# Shaping a minibinder for a VapC toxin

The surface this binder covers is made of several helices and the loops beside them, with exposed hydrophobic side chains, scattered charges and accessible backbone groups. It belongs to a bacterial VapC family toxin from a type II toxin-antitoxin system.

Target sequence: MGMNIVLDTNAVLYFLAGRLVDPLPLADYYISVITEIELLSYPLLNKDEETEIIAFLNDVTVLDLTKDVKKSAIYFRRHYRLKLPDALIVATAYSLKATLFTNDIKLLNIAELQVQGLVLKVES

The binder has 65 residues, arranged as two helices joined by a loop.

Starting sequence: NNEEEELELILAEWRAERDALLEALFEEFAEGDLSDEDFREFEREVEEAFARLNEEYEAILRARQ

Structure prediction before any mutation:
């Protein structure tokens, strides 16, 4: 079985913008349905950006919210004082027993989950 | 420039409103013991709410071009 990785919304944006120093490792990639909705709801997406997002969405597995995800999100939201989008993403990764890729300091400190930061290119 | 600063402020307001919409929808959803069909309904409600908000902000942004 390969590695399972959940990307948070900013991690997806960094990847699409070419800001990652290293290529993403070989793995099965997942995002929450909330991330999908956030990506497609950004105002003034031009056609090239939308095409790039759609191509990315075809390469990952989008996970629906479930009863287990809801219960976990309530826990993580309260215990770590997370904003709801973050709590839902964390809960998705926890439910899947996946590694979460994120640069958010609050998420990197979650003890119940494997969490890993992304190295970004220097933007001067 | 003033146009870039104004755009960033409008987008920051959009993000705040989007997050508030998700919070409001989830609070009602979080109180229930819901079926799998209810979770899909929640996702649809979020998608619809975000689409309406997107239309509102696209109109604001276009009016300033």
């Amino acid at each position: 079985m390969g590695m399972n990785i959940v990307l948070d919304t900013n991690a997806v944006l960094y990847f699409l913008a070419g800001r990652l120093v290293d290529p993403l490792p070989l793995a099965d990639y997942y995002i929450s349905v909330i991330t999908e909705i956030e990506l497609l709801s950004y105002p003034l997406l031009n056609k090239d950006e939308e095409t790039e997002i759609i191509a990315f969405l075809n390469d990952v597995t989008v996970l629906d919210l479930t009863k287990d995800v809801k219960k976990s999100a309530i826990y993580f939201r309260r215990h770590y004082r997370l904003k709801l989008p973050d709590a839902l993403i964390v809960a998705t990764a926890y439910s899947l027993k996946a590694t979460l890729f994120t640069n958010d300091i609050k998420l990197l400190n979650i003890a119940e989950l494997q969490v890993q930061g992304l190295v970004l290119k220097v933007e001067s | 420039n003033n146009e870039e600063e104004e755009l960033e402020l409008i987008l920051a307001e959009w993000r705040a409103e989007r997050d508030a919409l998700l919070e409001a929808l989830f609070e009602e959803f979080a109180e229930g013991d819901l079926s799998d069909e209810d979770f899909r309904e929640f996702e649809r409600e979020v998608e619809e709410a975000f689409a309406r908000l997107n239309e509102e902000y696209e109109a604001i942004l276009r009016a300033r071009q």

All structures and binding effects here come from computer modelling and scoring of the interface, not from measurement. Each mutant is made from, and compared with, the current lead, meaning the best design so far.

## 1. E23G

Q: In helix 1, binder E23 forms a salt bridge with target R77, touches target L84 and hydrogen-bonds to its backbone. What does E23G do?

A: Predicted affinity decreases sharply, and the mutant cannot be placed reliably on the target. Glycine has no side chain to make these contacts, and it probably loosens the helix too.

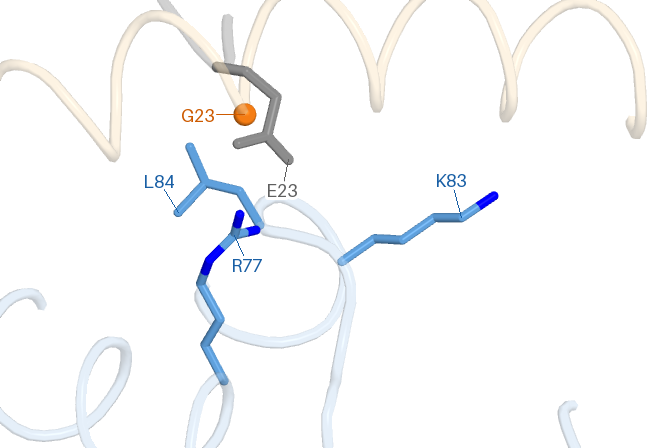
E23G near target R77, K83 and L84, with the old side chain gray, the new residue orange and target residues blue. Dashes in these pictures mark polar contacts in a single prediction; the text goes by what most predictions agree on, which may be fewer bonds.

## 2. A30E

Q: Binder A30, late in helix 1, hydrogen-bonds through its backbone to target K70. How does A30E compare?

A: It is superior by the score and becomes the current lead. E30 keeps the backbone bond and reaches target I74. Elsewhere, binder F26 meets target K70, binder D33 forms a salt bridge with target K67, and binder R40 touches target D64. A longer, acidic side chain plausibly suits this lysine-bearing helix.

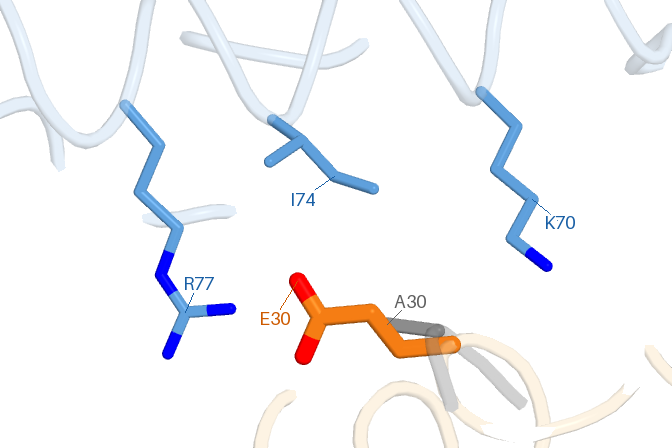
A30E beside target K70, I74 and R77.

## 3. E43T

Q: Binder E43, in helix 2, lies against target V33, D64 and L65. It hydrogen-bonds to the L65 backbone but sits near the like charge of D64. What follows from E43T?

A: The substitution is predicted to impair binding severely, leaving no dependable bound model. Threonine is shorter and less suited to helices, which may outweigh any relief from repulsion.

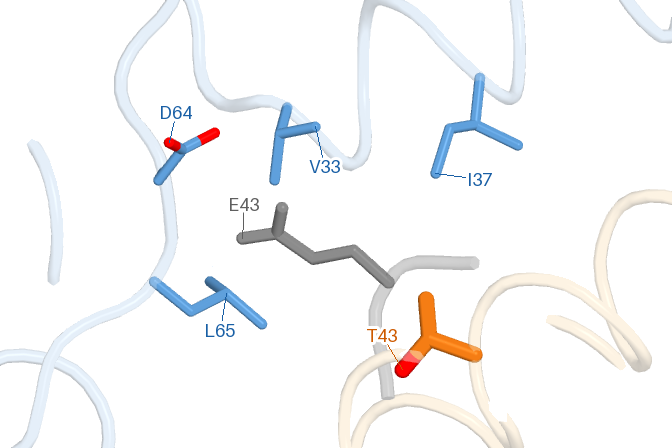
E43T laid onto the earlier pose, with target V33, I37, D64 and L65.

## 4. F50L

Q: The ring of binder F50, in helix 2, rests on target I37 and S41. How does F50L fare?

A: It is far inferior by the score, and its placement is uncertain. Leucine is also hydrophobic, so the ring's reach or flat face probably matters.

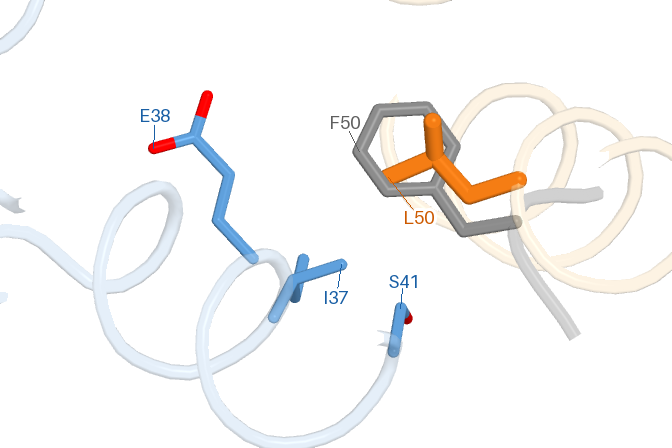
F50L near target I37, E38 and S41.

## 5. R18N

Q: Binder R18, in helix 1, contacts target E38 and forms a salt bridge with it. What happens with R18N?

A: Predicted affinity decreases greatly, and no clear binding arrangement emerges. Asparagine lacks arginine's charge and length, but it is also a poor helix former, so the salt bridge need not be the explanation.

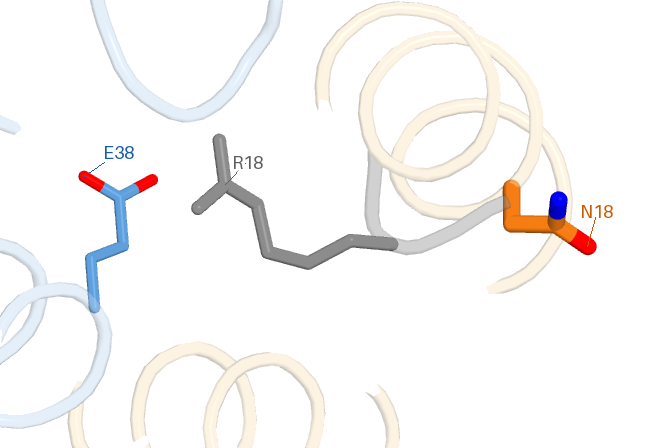
R18N laid onto the earlier pose, with target E38.

## 6. F26Y

Q: Binder F26, in helix 1, nestles among target K70, I74 and L84. What is the effect of adding a hydroxyl through F26Y?

A: It is predicted to weaken binding greatly. The complex is too uncertain to reveal new contacts, but this largely nonpolar site may offer the hydroxyl neither room nor a bonding partner.

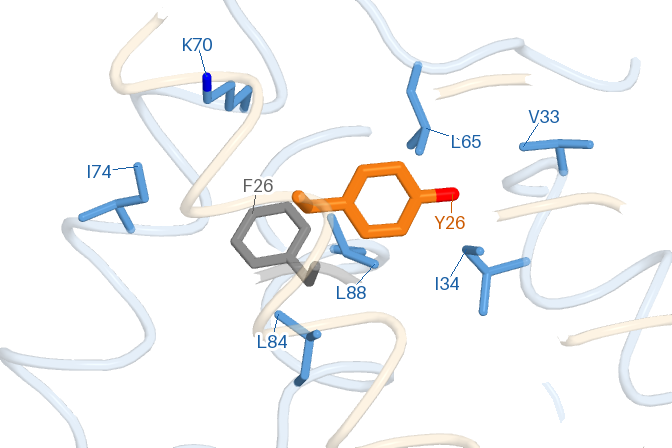
F26Y laid onto the earlier pose, among target residues including K70, I74, L84 and L88.

## 7. W14N

Q: Binder W14, in helix 1, covers Y42 and P43 in a target loop. What does W14N do?

A: The mutant is much inferior by the score and lacks a trustworthy bound structure. Aromatic rings pair well with tyrosine and proline, and a small amide probably cannot replace that broad surface.

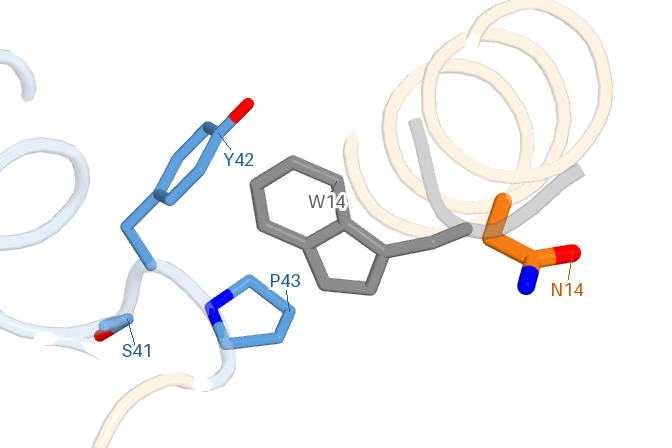
W14N laid onto the earlier pose, with target S41, Y42 and P43.

## 8. F29Y

Q: Near the end of helix 1, binder F29 hydrogen-bonds through its backbone to target K70. How does F29Y compare?

A: It is predicted to impair binding heavily, and its docking is unresolved. The backbone contact does not explain this, since tyrosine could make it too. The extra length or polarity may be hard to accommodate.

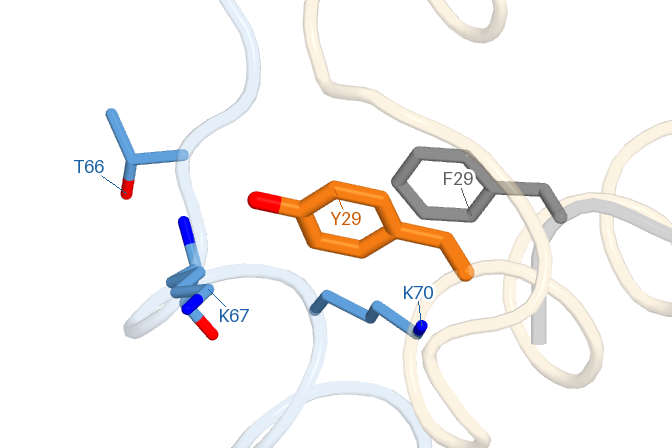
F29Y laid onto the earlier pose, with target T66, K67 and K70.

## 9. F26V

Q: F26V replaces the binder ring touching target K70, I74 and L84 with a small, branched side chain. What results?

A: Predicted affinity decreases steeply, with no reliable complex to inspect. Valine probably underfills the site and supports the helix less well.

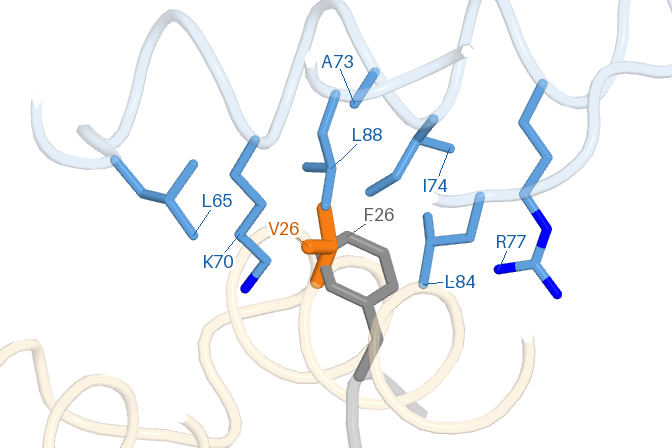
F26V laid onto the earlier pose, near target residues including K70, I74 and L84.

## 10. E58R

Q: Binder E58, late in helix 2, touches target P43 and L44 and hydrogen-bonds to the L44 backbone. What does the charge reversal E58R do?

A: It is predicted to strengthen binding and joins A30E in the current lead. R58 still touches target P43 and now bonds to the backbones of P43 and L45. Binder L11 also gains contact with target L44, and binder Y57 with target P43. Arginine's long reach and hydrogen-bond donors likely suit the loop's carbonyls.

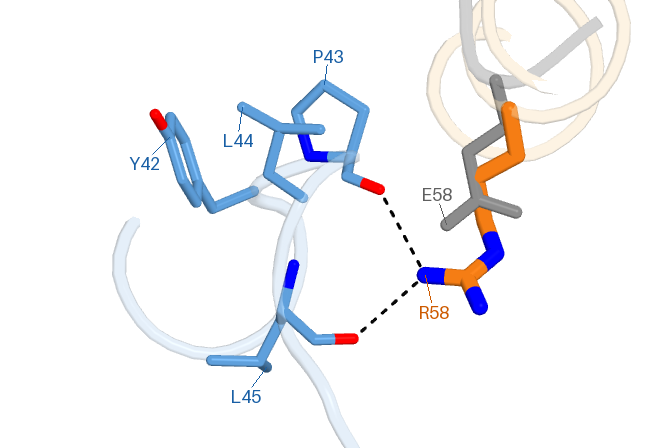
E58R beside target Y42, P43, L44 and L45.

## 11. N54Q

Q: Binder N54, in helix 2, contacts target S41 and hydrogen-bonds to the backbones of S41 and Y42. What comes of lengthening it through N54Q?

A: Predicted affinity increases, and the substitution is kept. Q54 bonds to the backbones of target L40 and Y42 and lies against S41 and Y42, although binder R40 loses a bond to the target L65 backbone. The extra methylene may position the amide better while covering more surface.

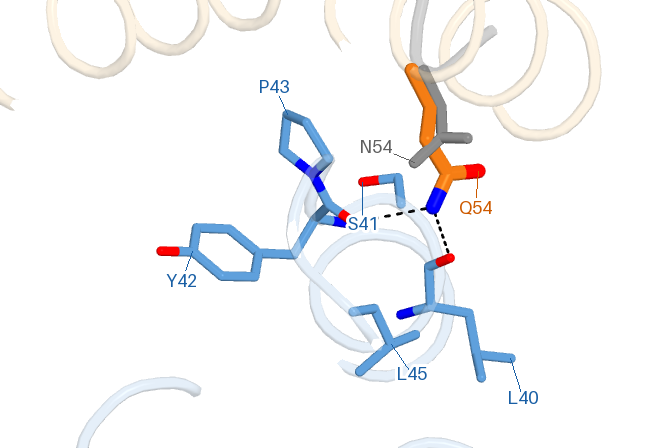
N54Q with target residues including L40, S41 and Y42.

## 12. W14T

Q: In the current lead, binder W14 still lies over target Y42 and P43. How does W14T fare?

A: It is predicted to weaken binding drastically, and its position on the target is unclear. Like asparagine, threonine is small and polar, which again suggests a need for a broad ring.

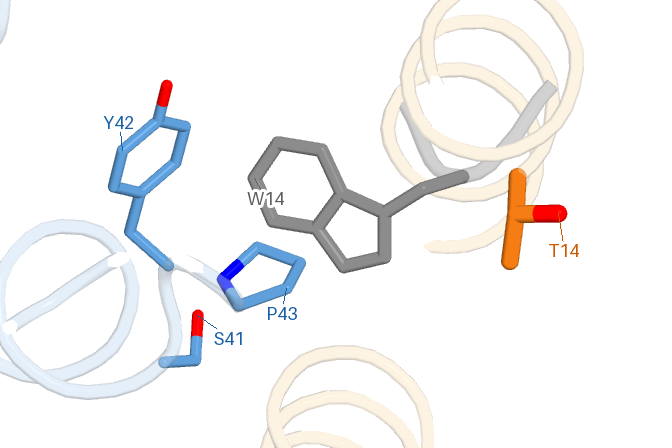
W14T laid onto the earlier pose, with target S41, Y42 and P43.

## 13. F26M

Q: F26M puts a flexible, hydrophobic chain where the binder's ring meets target K70, I74 and L84. What is the outcome?

A: By the score it is far inferior, with no convincing bound arrangement. Together with tyrosine and valine, methionine suggests that this site selects for phenylalanine's shape as well as its hydrophobicity.

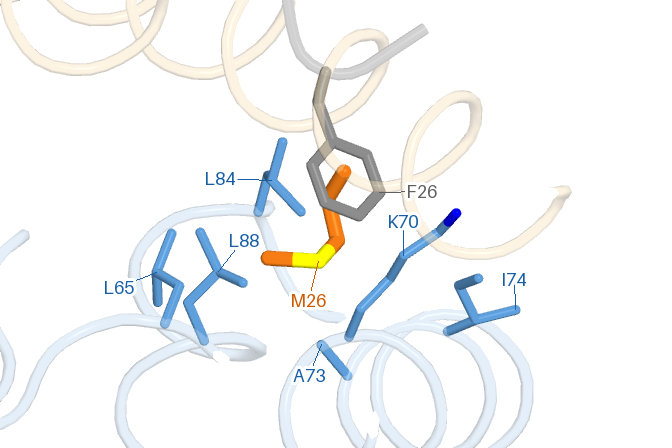
F26M laid onto the earlier pose, among target residues including K70, I74 and L84.

## 14. W14F+G32F

Q: Binder W14 contacts target Y42 and P43, while G32, in the binder's loop, bonds through its backbone to target K70. What does W14F+G32F do?

A: Predicted affinity decreases, so neither substitution is kept. Both new residues retain those contacts, but binder R18 loses its salt bridge with target E38. The smaller ring may cover less surface, or the loop may miss glycine's flexibility; the pair cannot separate these effects.

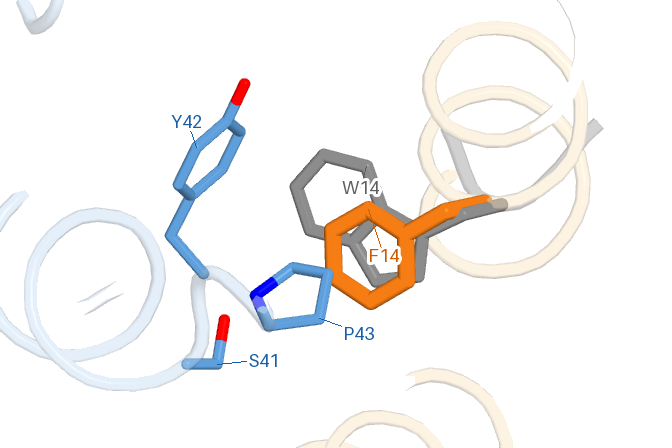
W14F near target S41, Y42 and P43.

## 15. L22V+F39Y

Q: Binder L22, in helix 1, touches target L84 and P85. Binder F39, in helix 2, sits against target L65, T66, K67 and K70. How does L22V+F39Y compare?

A: The pair is predicted to impair binding severely, and its contacts cannot be assigned reliably. Valine may leave a gap, or the tyrosine hydroxyl may crowd its neighbours, but neither substitution is tested alone.

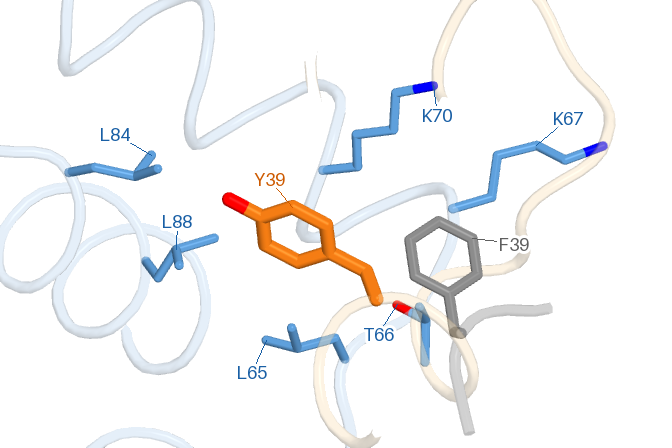
F39Y laid onto the earlier pose, near target residues including L65, T66, K67 and K70.

## 16. F29V+F39L

Q: Binder F29 bonds through its backbone to target K70, and binder F39 contacts target L65, T66, K67 and K70. What happens when F29V+F39L removes both rings?

A: This mutant is predicted to improve binding and becomes the current lead. V29 and L39 preserve those contacts, and binder D36 gains a hydrogen bond to the target K67 backbone. Binder R18 loses its contact and salt bridge with target E38, while binder D19 is no longer near that like charge. Smaller side chains may let the binder settle differently, though neither substitution can be credited alone.

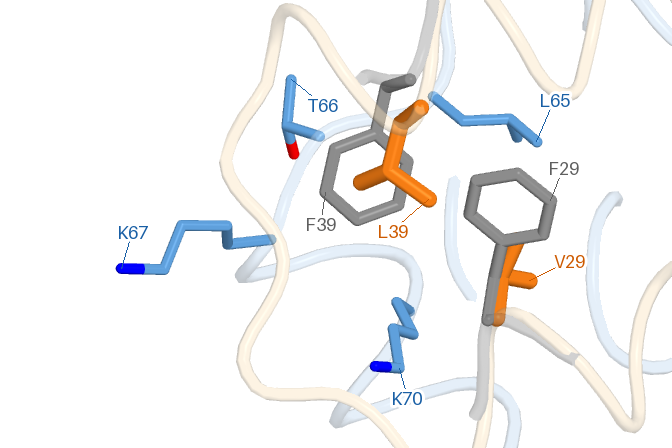
F29V+F39L beside target L65, T66, K67 and K70.

## What this target wants from a binder

The best design is mutant 16, carrying F29V+A30E+F39L+N54Q+E58R. It is far superior to the start by the score, and its interface is modelled with confidence.

Final sequence: NNEEEELELILAEWRAERDALLEALFEEVEEGDLSDEDLREFEREVEEAFARLQEEYRAILRARQ

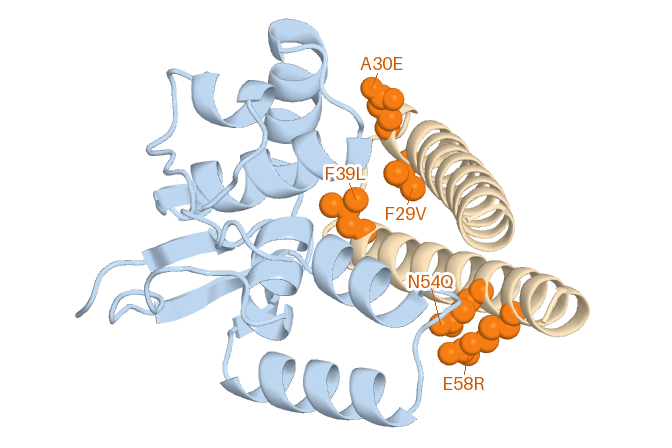
The whole final complex, with the target pale blue, the binder pale orange and side chains that differ from the start as orange spheres.

The predictions favor three aromatic anchors: binder W14 on target Y42 and P43, binder F26 among target K70, I74 and L84, and binder F50 on target I37 and S41. They also favor glutamate at binder positions 23, 30 and 43, reaching target R77, I74 and the L65 backbone, respectively.

Along the target backbone from L40 to L45, long hydrogen-bond donors are preferred, namely binder Q54 and R58. Near target K70, the smaller hydrophobic binder residues V29 and L39 are favored as a pair. Binder L22 remains against target L84 and P85, though its own contribution is not isolated.

The predictions argue against shrinking the anchors, adding a hydroxyl to the ring at binder position 26 or 29, and replacing binder R18, E23 or E43 with short residues that suit helices poorly.